A phenylalanine on a short helix is the most distinctive residue of this site on the head-tail adaptor protein from Sphingomonas. Beside it lie a glycine-rich loop and strands bearing both hydrophobic and basic side chains. The binder is a 122-residue nanobody. All structures here are computed, so every effect on binding is a prediction rather than a measurement.

Target sequence: MARASLATRLRERVVIQRNDRTKSGTGFVSKWVDVAPVFAEVLPIKGGGEAFAQGIQRQTEFFRVTLRFRSDVTPQHRLIWKKRGGVDQALDIRTCADPDNRGEALLIHAETGVPA

Starting nanobody: QVQLQESGGGSVQAGGSLTLSCAASGYDLGYALIGWFRQAPGKENEGVAAIWSGTGITTYADSVKGRFTISRDNAKDTVYLRMNSLKPEDTAIYYCASLVFDLDGLDVDLYWGQGTQVTVSS

Structure prediction before any mutation:
């Protein structure tokens, strides 16, 4: 079998968060707020990323995240991966697309961020 | 076919400025992390700055923060490195490099340009 169906691959618990920024004096106050819990496929990306991380992106790992299509997720959002038996992992969204333009899935390339 | 073409290198006095360009073709820049690396004589290759071309999110090496700025013009498929307050230790061959993420797989492909010389004299 080349690939399992989307429904059988979406087994990880993920919370989508948005960053709310409000003006405060001459600057901004920001906080992450939950938008929705979703199920996702979260898979590590391997390859040239380690070479590219040396010197500029230390300790960064890349993940491919797949969830059901929705039009309200942007790179300004982030994902909180609710890992089984582990500490929550923030994943910062770096690319976000409907890979075949069929309205079925949202494909995200993410990198590890600062835990919530 | 992926191609990266650097330009803008040259010689400058310490304290001066240069802007490097990296023209990219043959792939969708929305799925790429593009960066600059440099190699001085007798030293290992080091990362300088990177930008996610789709989102504009940037990262800098500590040695260049505050002096160098990476930016993009997606209409021209070009990434820029503006280098200000140049020092002799910035002398190196500067390489454009790109990670291109596969939409169908879990691999990334790494591509390199040919390099452009930057020389900063005292």
């Amino acid at each position: 079998m080349a690939r399992a169906s989307l429904a059988t691959r979406l087994r990880e618990r993920v919370v989508i968060q948005r960053n709310d920024r409000t003006k405060s004096g001459t600057g901004f106050v920001s906080k992450w707020v939950d938008v929705a819990p979703v199920f996702a496929e979260v898979l590590p990306i391997k390859g040239g990323g380690e070479a590219f991380a040396q010197g500029i992106q230390r300790q960064t790992e890349f993940f491919r995240v797949t969830l059901r299509f929705r039009s309200d997720v942007t790179p300004q959002h982030r994902l909180i991966w609710k890992k089984r038996g582990g500490v929550d992992q923030a994943l910062d969204i770096r690319t976000c697309a409907d890979p075949d333009n069929r309205g079925e899935a949202l494909l995200i390339h993410a990198e590890t961020g600062v835990p919530a | 076919q992926v191609q990266l073409q650097e330009s803008g290198g040259g010689s400058v006095q310490a304290g001066g400025s240069l802007t490097l360009s990296c023209a990219a073709s043959g792939y969708d820049l929305g799925y790429a992390l593009i960066g600059w690396f440099r190699q001085a004589p007798g030293k290992e290759n080091e990362g300088v700055a990177a930008i996610w071309s789709g989102t504009g999110i940037t990262t800098y090496a500590d040695s260049v923060k505050g002096r160098f700025t990476i930016s993009r013009d997606n209409a021209k498929d070009t990434v820029y490195l503006r280098m200000n307050s140049l020092k002799p230790e910035d002398t190196a061959i500067y390489y454009c490099a790109s990670l291109v993420f596969d939409l169908d797989g879990l691999d990334v492909d790494l591509y390199w340009g040919q390099g452009t010389q930057v020389t900063v004299s005292s």

Numbering runs sequentially along each chain, without an antibody numbering scheme. Initially, that phenylalanine, target Phe52, is surrounded by binder Leu33, Phe37, Ala50, Leu99 and Leu110. The binder's CDR2 lies over target Arg94, while CDR3 runs along target Lys46 and Arg64. Mutations are always in the binder, and each design is made from, and compared with, the running best.

## Design 1: Positions 57 and 102

I57V shortens a CDR2 side chain resting on target Arg94, and D102S replaces a CDR3 aspartate that grazes target His109. The modelled interface improves, and this becomes the running best. Val57 still meets the arginine, while Ser102 gains a backbone hydrogen bond to the histidine. That bond may outweigh a few contacts lost elsewhere in CDR3, but neither mutation is tested alone.

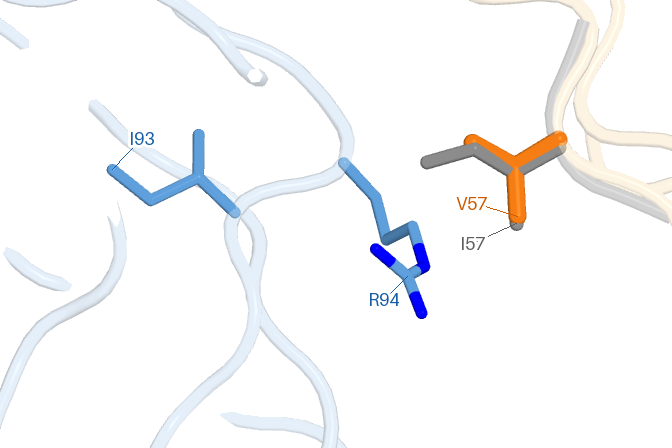
I57V beside target Ile93 and Arg94, with the old side chain gray, the new one orange and target residues blue. These views use one predicted model apiece and draw its polar contacts as dashes; the discussion ignores those that don't recur across predictions.

## Design 2: Positions 35, 99 and 108

G35W enlarges a CDR1 glycine at the edge of target Phe52. In CDR3, L99E replaces a leucine touching target Gly48, Phe52 and Phe62, and V108Y a valine against target Ile45 and Gly47. By the model, this design is far less likely to bind, and it has no reliable pose. Crowding, or a charge among aromatic rings, could be responsible.

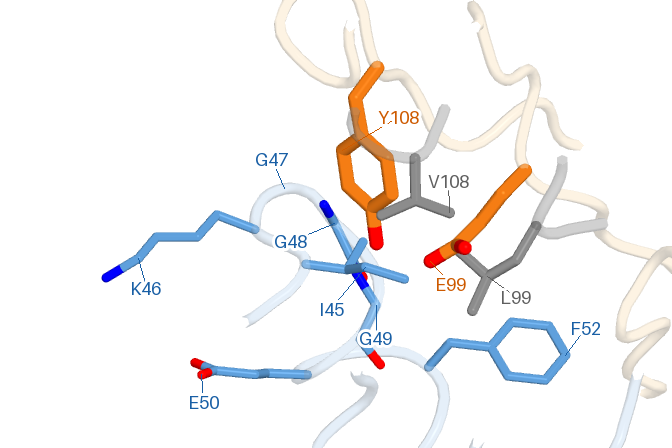
V108Y and L99E laid onto the earlier pose, near target Ile45 to Glu50 and Phe52.

## Design 3: Positions 33, 107 and 110

L33I alters a CDR1 leucine spanning target Phe52 and Phe62. In CDR3, D107Y replaces an aspartate brushing target Ile45 and Lys46, and L110W a leucine on target Phe52. Predicted affinity decreases sharply. Trp110 hydrogen-bonds to the target Gly48 backbone and Tyr107 meets target Lys46, but Ile33 loses target Phe62, and binder Tyr31 and Ser102 lose contacts too. The local gains may come at the cost of the wider fit.

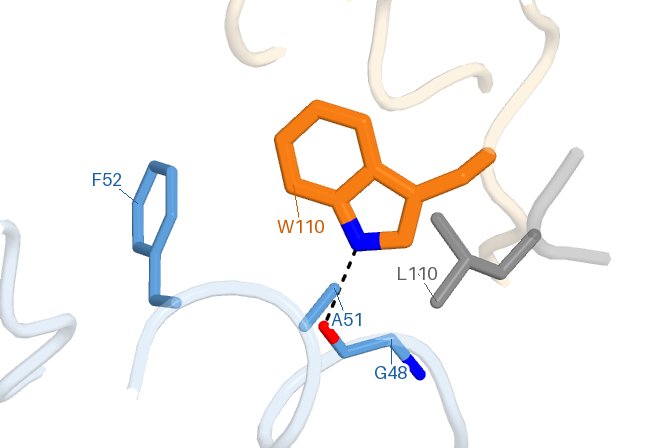
L110W beside target Gly48, Ala51 and Phe52.

## Design 4: Positions 50 and 104

A50P changes a CDR2 alanine touching target Phe52, and D104R reverses a CDR3 charge on the fringe of target Arg64. The modelled interface deteriorates. Pro50 adds target Ile56, while Arg104 forms a backbone hydrogen bond to target Arg64 and a salt bridge with target Asp100. These gains do not explain the result. Proline, which lacks an amide hydrogen, may disturb the binder's strand.

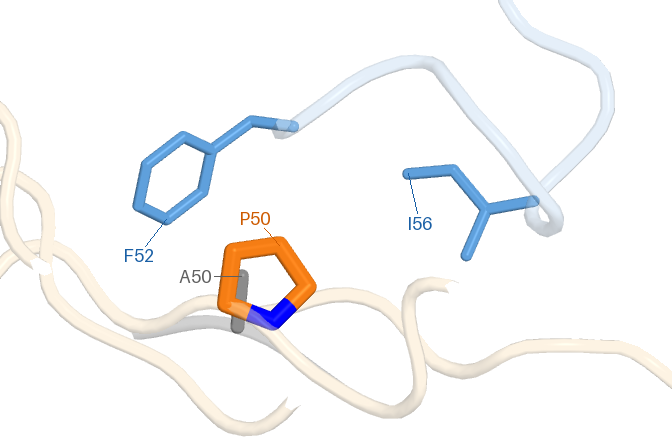
A50P beside target Phe52 and Ile56.

## Design 5: Positions 101 and 103

F101Y adds a hydroxyl to the CDR3 ring lying among target Ile45, Phe62 and His109. L103I alters a leucine that skims target Arg64, Leu107 and His109. Predicted affinity decreases greatly, and the model cannot place the binder with confidence. The hydroxyl may lack room or a polar partner, although this pair cannot settle the cause.

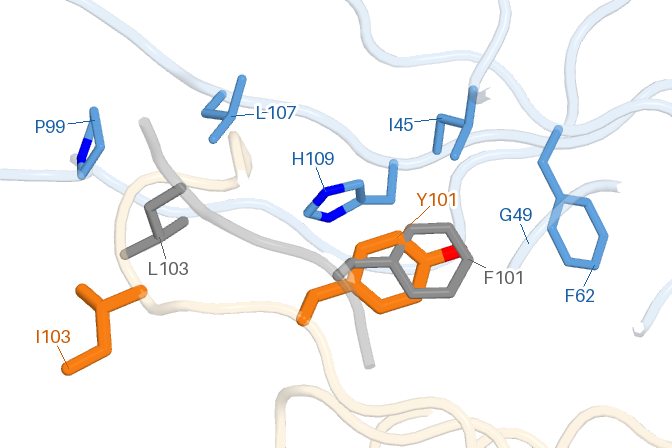
F101Y and L103I near target Ile45, Phe62, Leu107 and His109.

## Design 6: Positions 33 and 57

L33I again changes the leucine on target Phe52 and Phe62, now with V57E at the valine against target Arg94. The result is much less likely to bind, by the model. Ile33 keeps both rings and Glu57 forms a salt bridge with the arginine, so the contacts offer no explanation. Isoleucine branches close to the backbone, which may suit position 33 poorly.

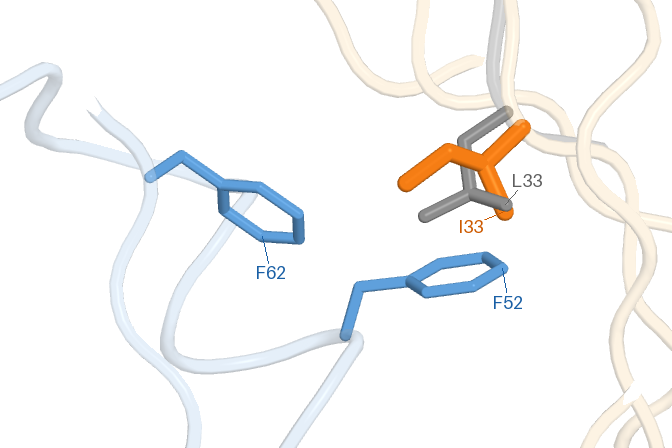
L33I beside target Phe52 and Phe62.

## Design 7: Positions 31 and 33

In CDR1, Y31L replaces a tyrosine lying on target Thr95 and Ala97, and L33Y puts a ring where leucine meets target Phe52 and Phe62. Predicted affinity is essentially unchanged, so the running best stays. Leu31 retains only the threonine, while Tyr33 keeps both phenylalanines. Position 33 apparently accepts an aromatic ring, though opposing effects could be cancelling.

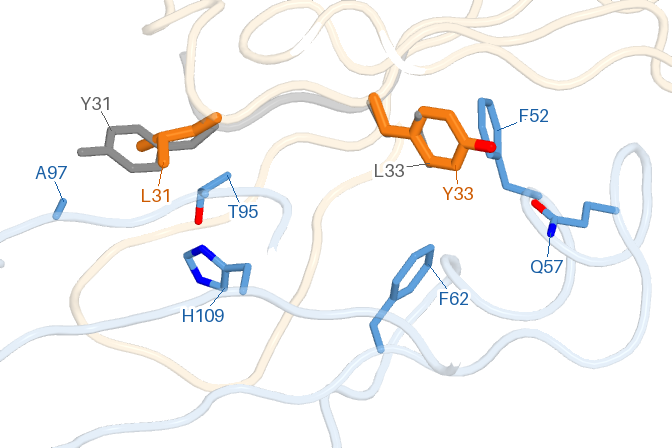
L33Y and Y31L near target Phe52, Phe62, Thr95 and Ala97.

## Design 8: Positions 33 and 50

L33V shortens the leucine bridging target Phe52 and Phe62, and A50P replaces the alanine touching the first of these rings. The modelled interface deteriorates severely. Val33 makes no lasting contact, Pro50 only grazes target Ile56, and the pose shifts, drawing binder Val57 and Thr59 away from target Arg94 and Ile56. Together the mutations seem to loosen the grip on the helix.

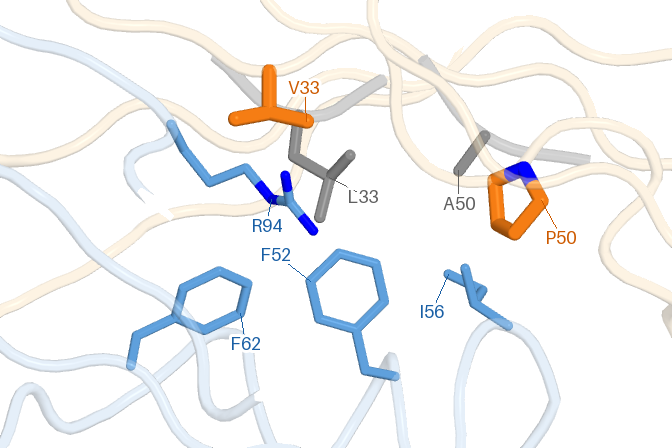
A50P and L33V near target Phe52, Ile56, Phe62 and Arg94.

## Design 9: Positions 35 and 52

G35W enlarges the glycine bordering target Phe52, while W52D replaces the CDR2 tryptophan covering target Phe62, Arg94, Thr95 and Glu111. The model finds this design far less likely to bind and settles on no pose. Aspartate cannot supply the indole's broad surface, and Trp35 may crowd the helix. Either could be enough.

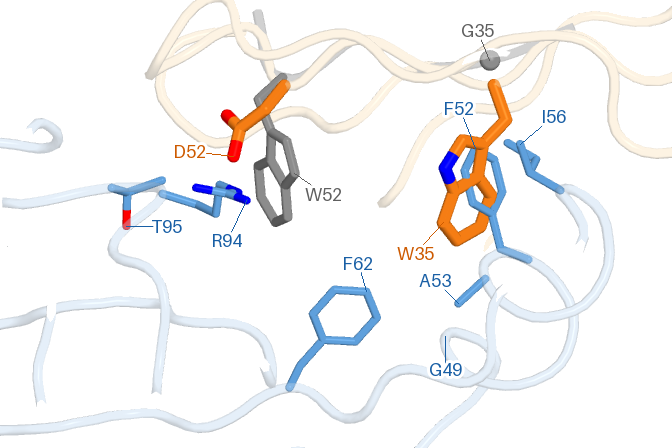
W52D and G35W laid onto the earlier pose, near target Phe52, Ile56, Phe62 and Arg94.

## Design 10: Positions 106 and 108

L106D replaces a CDR3 leucine that touches target Leu43 and Arg64 and pairs, backbone to backbone, with target Lys46. V108A trims the valine against target Ile45 and Gly47. Predicted affinity increases, giving a new running best. Asp106 keeps the Leu43 contact and the pairing, and Ala108 adds its own backbone bond to the lysine. A smaller side chain probably lets the chains approach, while an acid suits the basic surroundings.

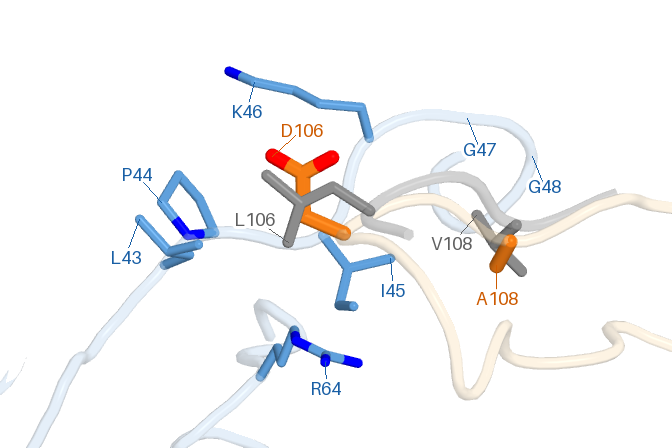
L106D and V108A beside target Leu43 to Gly48 and Arg64.

## Design 11: Positions 99 and 102

L99N puts an amide in place of the leucine touching target Gly48, Gly49, Phe52 and Phe62. S102W enlarges the serine that makes backbone hydrogen bonds to target Arg64 and His109. This pair is less likely to bind, by the model. Asn99 loses the Gly49 and Phe62 contacts, and Trp102 the bond to the arginine. Poorer hydrophobic filling is a plausible cause.

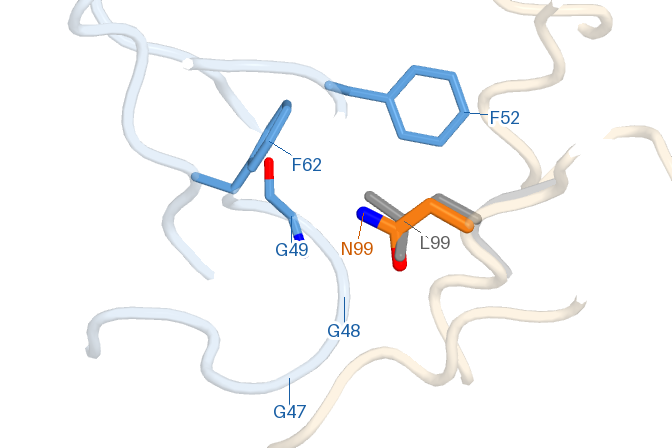
L99N beside target Gly47 to Gly49, Phe52 and Phe62.

## Design 12: Positions 30 and 102

G30H adds a side chain where CDR1 skims target Thr95, and S102I replaces the serine bonded to target Arg64 and His109. The modelled interface holds about level, and the running best is retained. His30 remains peripheral, and Ile102 only brushes the serine's partners, suggesting that those hydrogen bonds are dispensable.

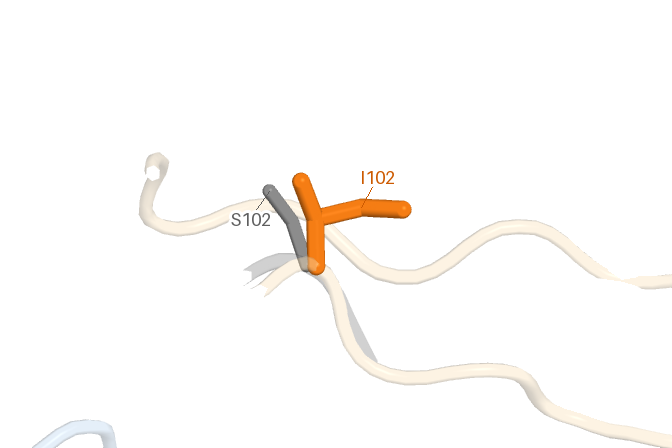
S102I, with no target residue close enough to be drawn.

## Design 13: Positions 30, 101 and 105

G30V changes the glycine near target Thr95, and F101Y the ring among target Ile45, Phe62 and His109. G105R replaces a CDR3 glycine whose backbone binds target Arg64. A large decrease in predicted affinity follows. All these contacts persist, leaving the cause unclear. Suspicion falls on the Tyr101 hydroxyl, shared with design 5, or on placing Arg105 beside another arginine.

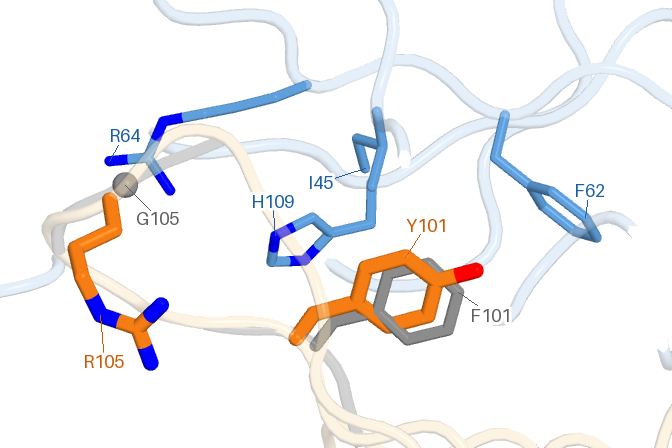
F101Y and G105R near target Ile45, Phe62, Arg64 and His109.

## Design 14: Positions 101 and 106

F101N removes the ring from among target Ile45, Phe62 and His109. D106Y replaces the aspartate that touches target Leu43 and pairs with target Lys46. The modelled interface deteriorates drastically, leaving no dependable pose. Asparagine would leave a hydrophobic space underfilled, and tyrosine may obstruct the backbone pairing.

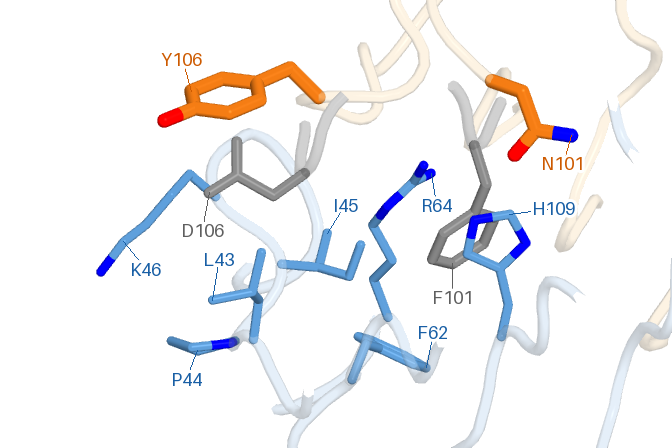
D106Y and F101N laid onto the earlier pose, near target Leu43 to Lys46, Phe62 and His109.

## Design 15: Positions 59 and 103

T59R lengthens a CDR2 residue touching target Ile56, and L103I alters the leucine now resting on target Leu107 and backbone-bonded to target Arg64. Predicted affinity hardly moves, and neither mutation is kept. Arg59 forms a salt bridge with target Glu111 but approaches target Arg94, so attraction and repulsion may cancel. Ile103 keeps its hydrogen bond and seems tolerated, pointing toward F101Y as the problem in design 5.

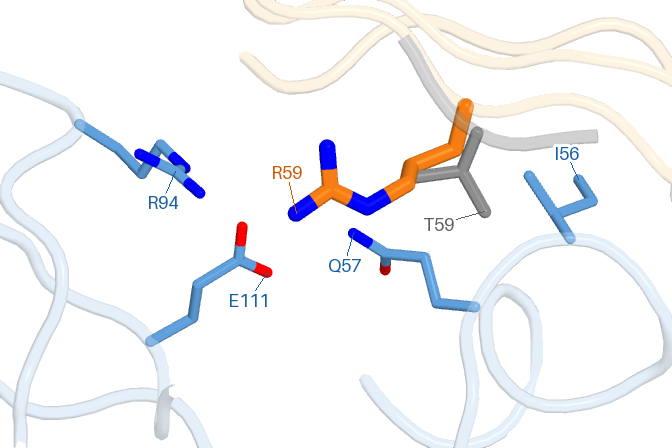
T59R near target Ile56, Gln57, Arg94 and Glu111.

## Design 16: Positions 97 and 102

A97V enlarges a CDR3 alanine against target Phe52, and S102N replaces the serine bonded to target Arg64 and His109. By the model, binding is about as likely as before, so the running best stands. Val97 keeps the ring contact, while Asn102 bonds only to the arginine. Both positions appear to allow modest changes.

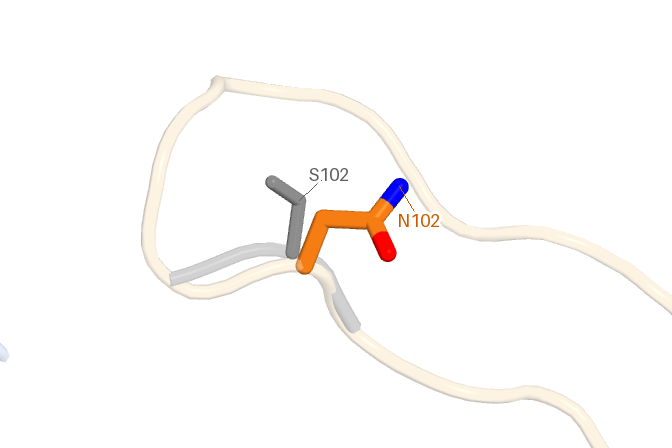
S102N, with no target residue near enough to appear.

## Design 17: Positions 33, 55 and 103

L33W enlarges the leucine on target Phe52 and Phe62, and T55S trims a CDR2 threonine touching target Pro75 and Arg94. L103I again alters the leucine by target Arg64 and Leu107. Predicted affinity decreases. Trp33 hydrogen-bonds to target Glu111, while binder Trp52 loses both that bond and its contact with target Phe62, suggesting that the indoles compete. Ser55 disengages, and Ile103 loses its hydrogen bond.

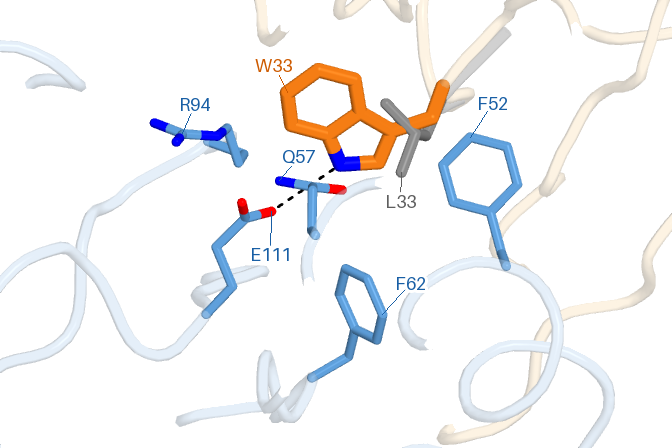
L33W near target Phe52, Gln57, Phe62, Arg94 and Glu111.

## Design 18: Positions 104, 105 and 107

In CDR3, D104R replaces the aspartate grazing target Arg64, G105T the glycine backbone-bonded to that arginine, and D107Y the aspartate brushing target Ile45 and Lys46. The modelled interface improves, and all three are kept. Tyr107 lies against target Lys46 and Gly47, Thr105 preserves the hydrogen bond, and Arg104 stays peripheral. The tyrosine's added surface may help, but D107Y and D104R each appeared earlier in poorer designs, so the credit belongs to the combination.

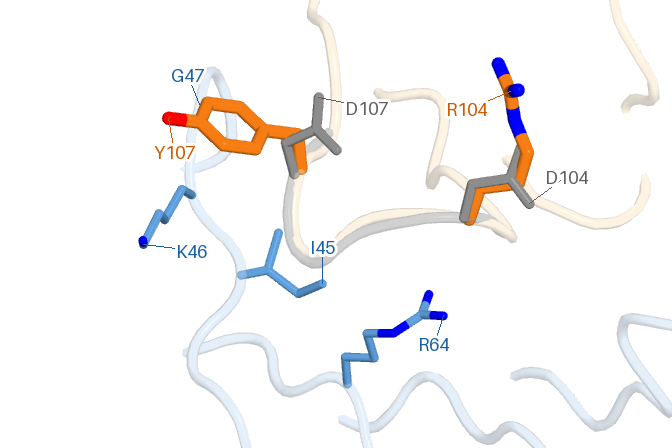
D107Y and D104R near target Ile45, Lys46, Gly47 and Arg64.

## What the target asks of a binder

Design 18 is the overall best, carrying I57V, D102S, D104R, G105T, L106D, D107Y and V108A. Its interface is modelled with confidence, and it is predicted to be far more likely to bind than the starting nanobody.

Final nanobody: QVQLQESGGGSVQAGGSLTLSCAASGYDLGYALIGWFRQAPGKENEGVAAIWSGTGVTTYADSVKGRFTISRDNAKDTVYLRMNSLKPEDTAIYYCASLVFSLRTDYADLYWGQGTQVTVSS

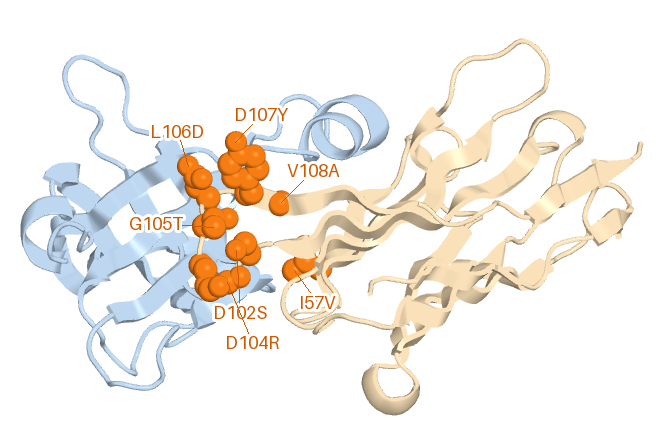
The final complex, with the target pale blue, the binder pale orange and side chains that differ from the start as orange spheres.

The predictions favor hydrophobic cover for target Phe52 and Phe62. Binder Leu33 and Leu99 span both rings, Phe37, Ala50, Ala97 and Leu110 surround the first, and Trp52 and Phe101 lie against the second. Tyrosine also appears acceptable at binder position 33.

Along target Lys46 to Gly48, the predictions favor close backbone pairing. The binder's Asp106 ends up salt-bridged to the lysine, Tyr107 lies alongside, and the small Ala108 bonds to the main chain. Binder residues 102, 103 and 105 hold target Arg64 through backbone hydrogen bonds, which leaves some freedom in their side chains.

Since mutations came in groups, the cautions are inferences. The predictions argue against isoleucine or valine at binder position 33, tryptophan at 35, proline at 50, and polar replacements at 52, 99 or 101, including tyrosine at 101. They favor preserving the fit around the two target phenylalanines over adding a salt bridge at its edge.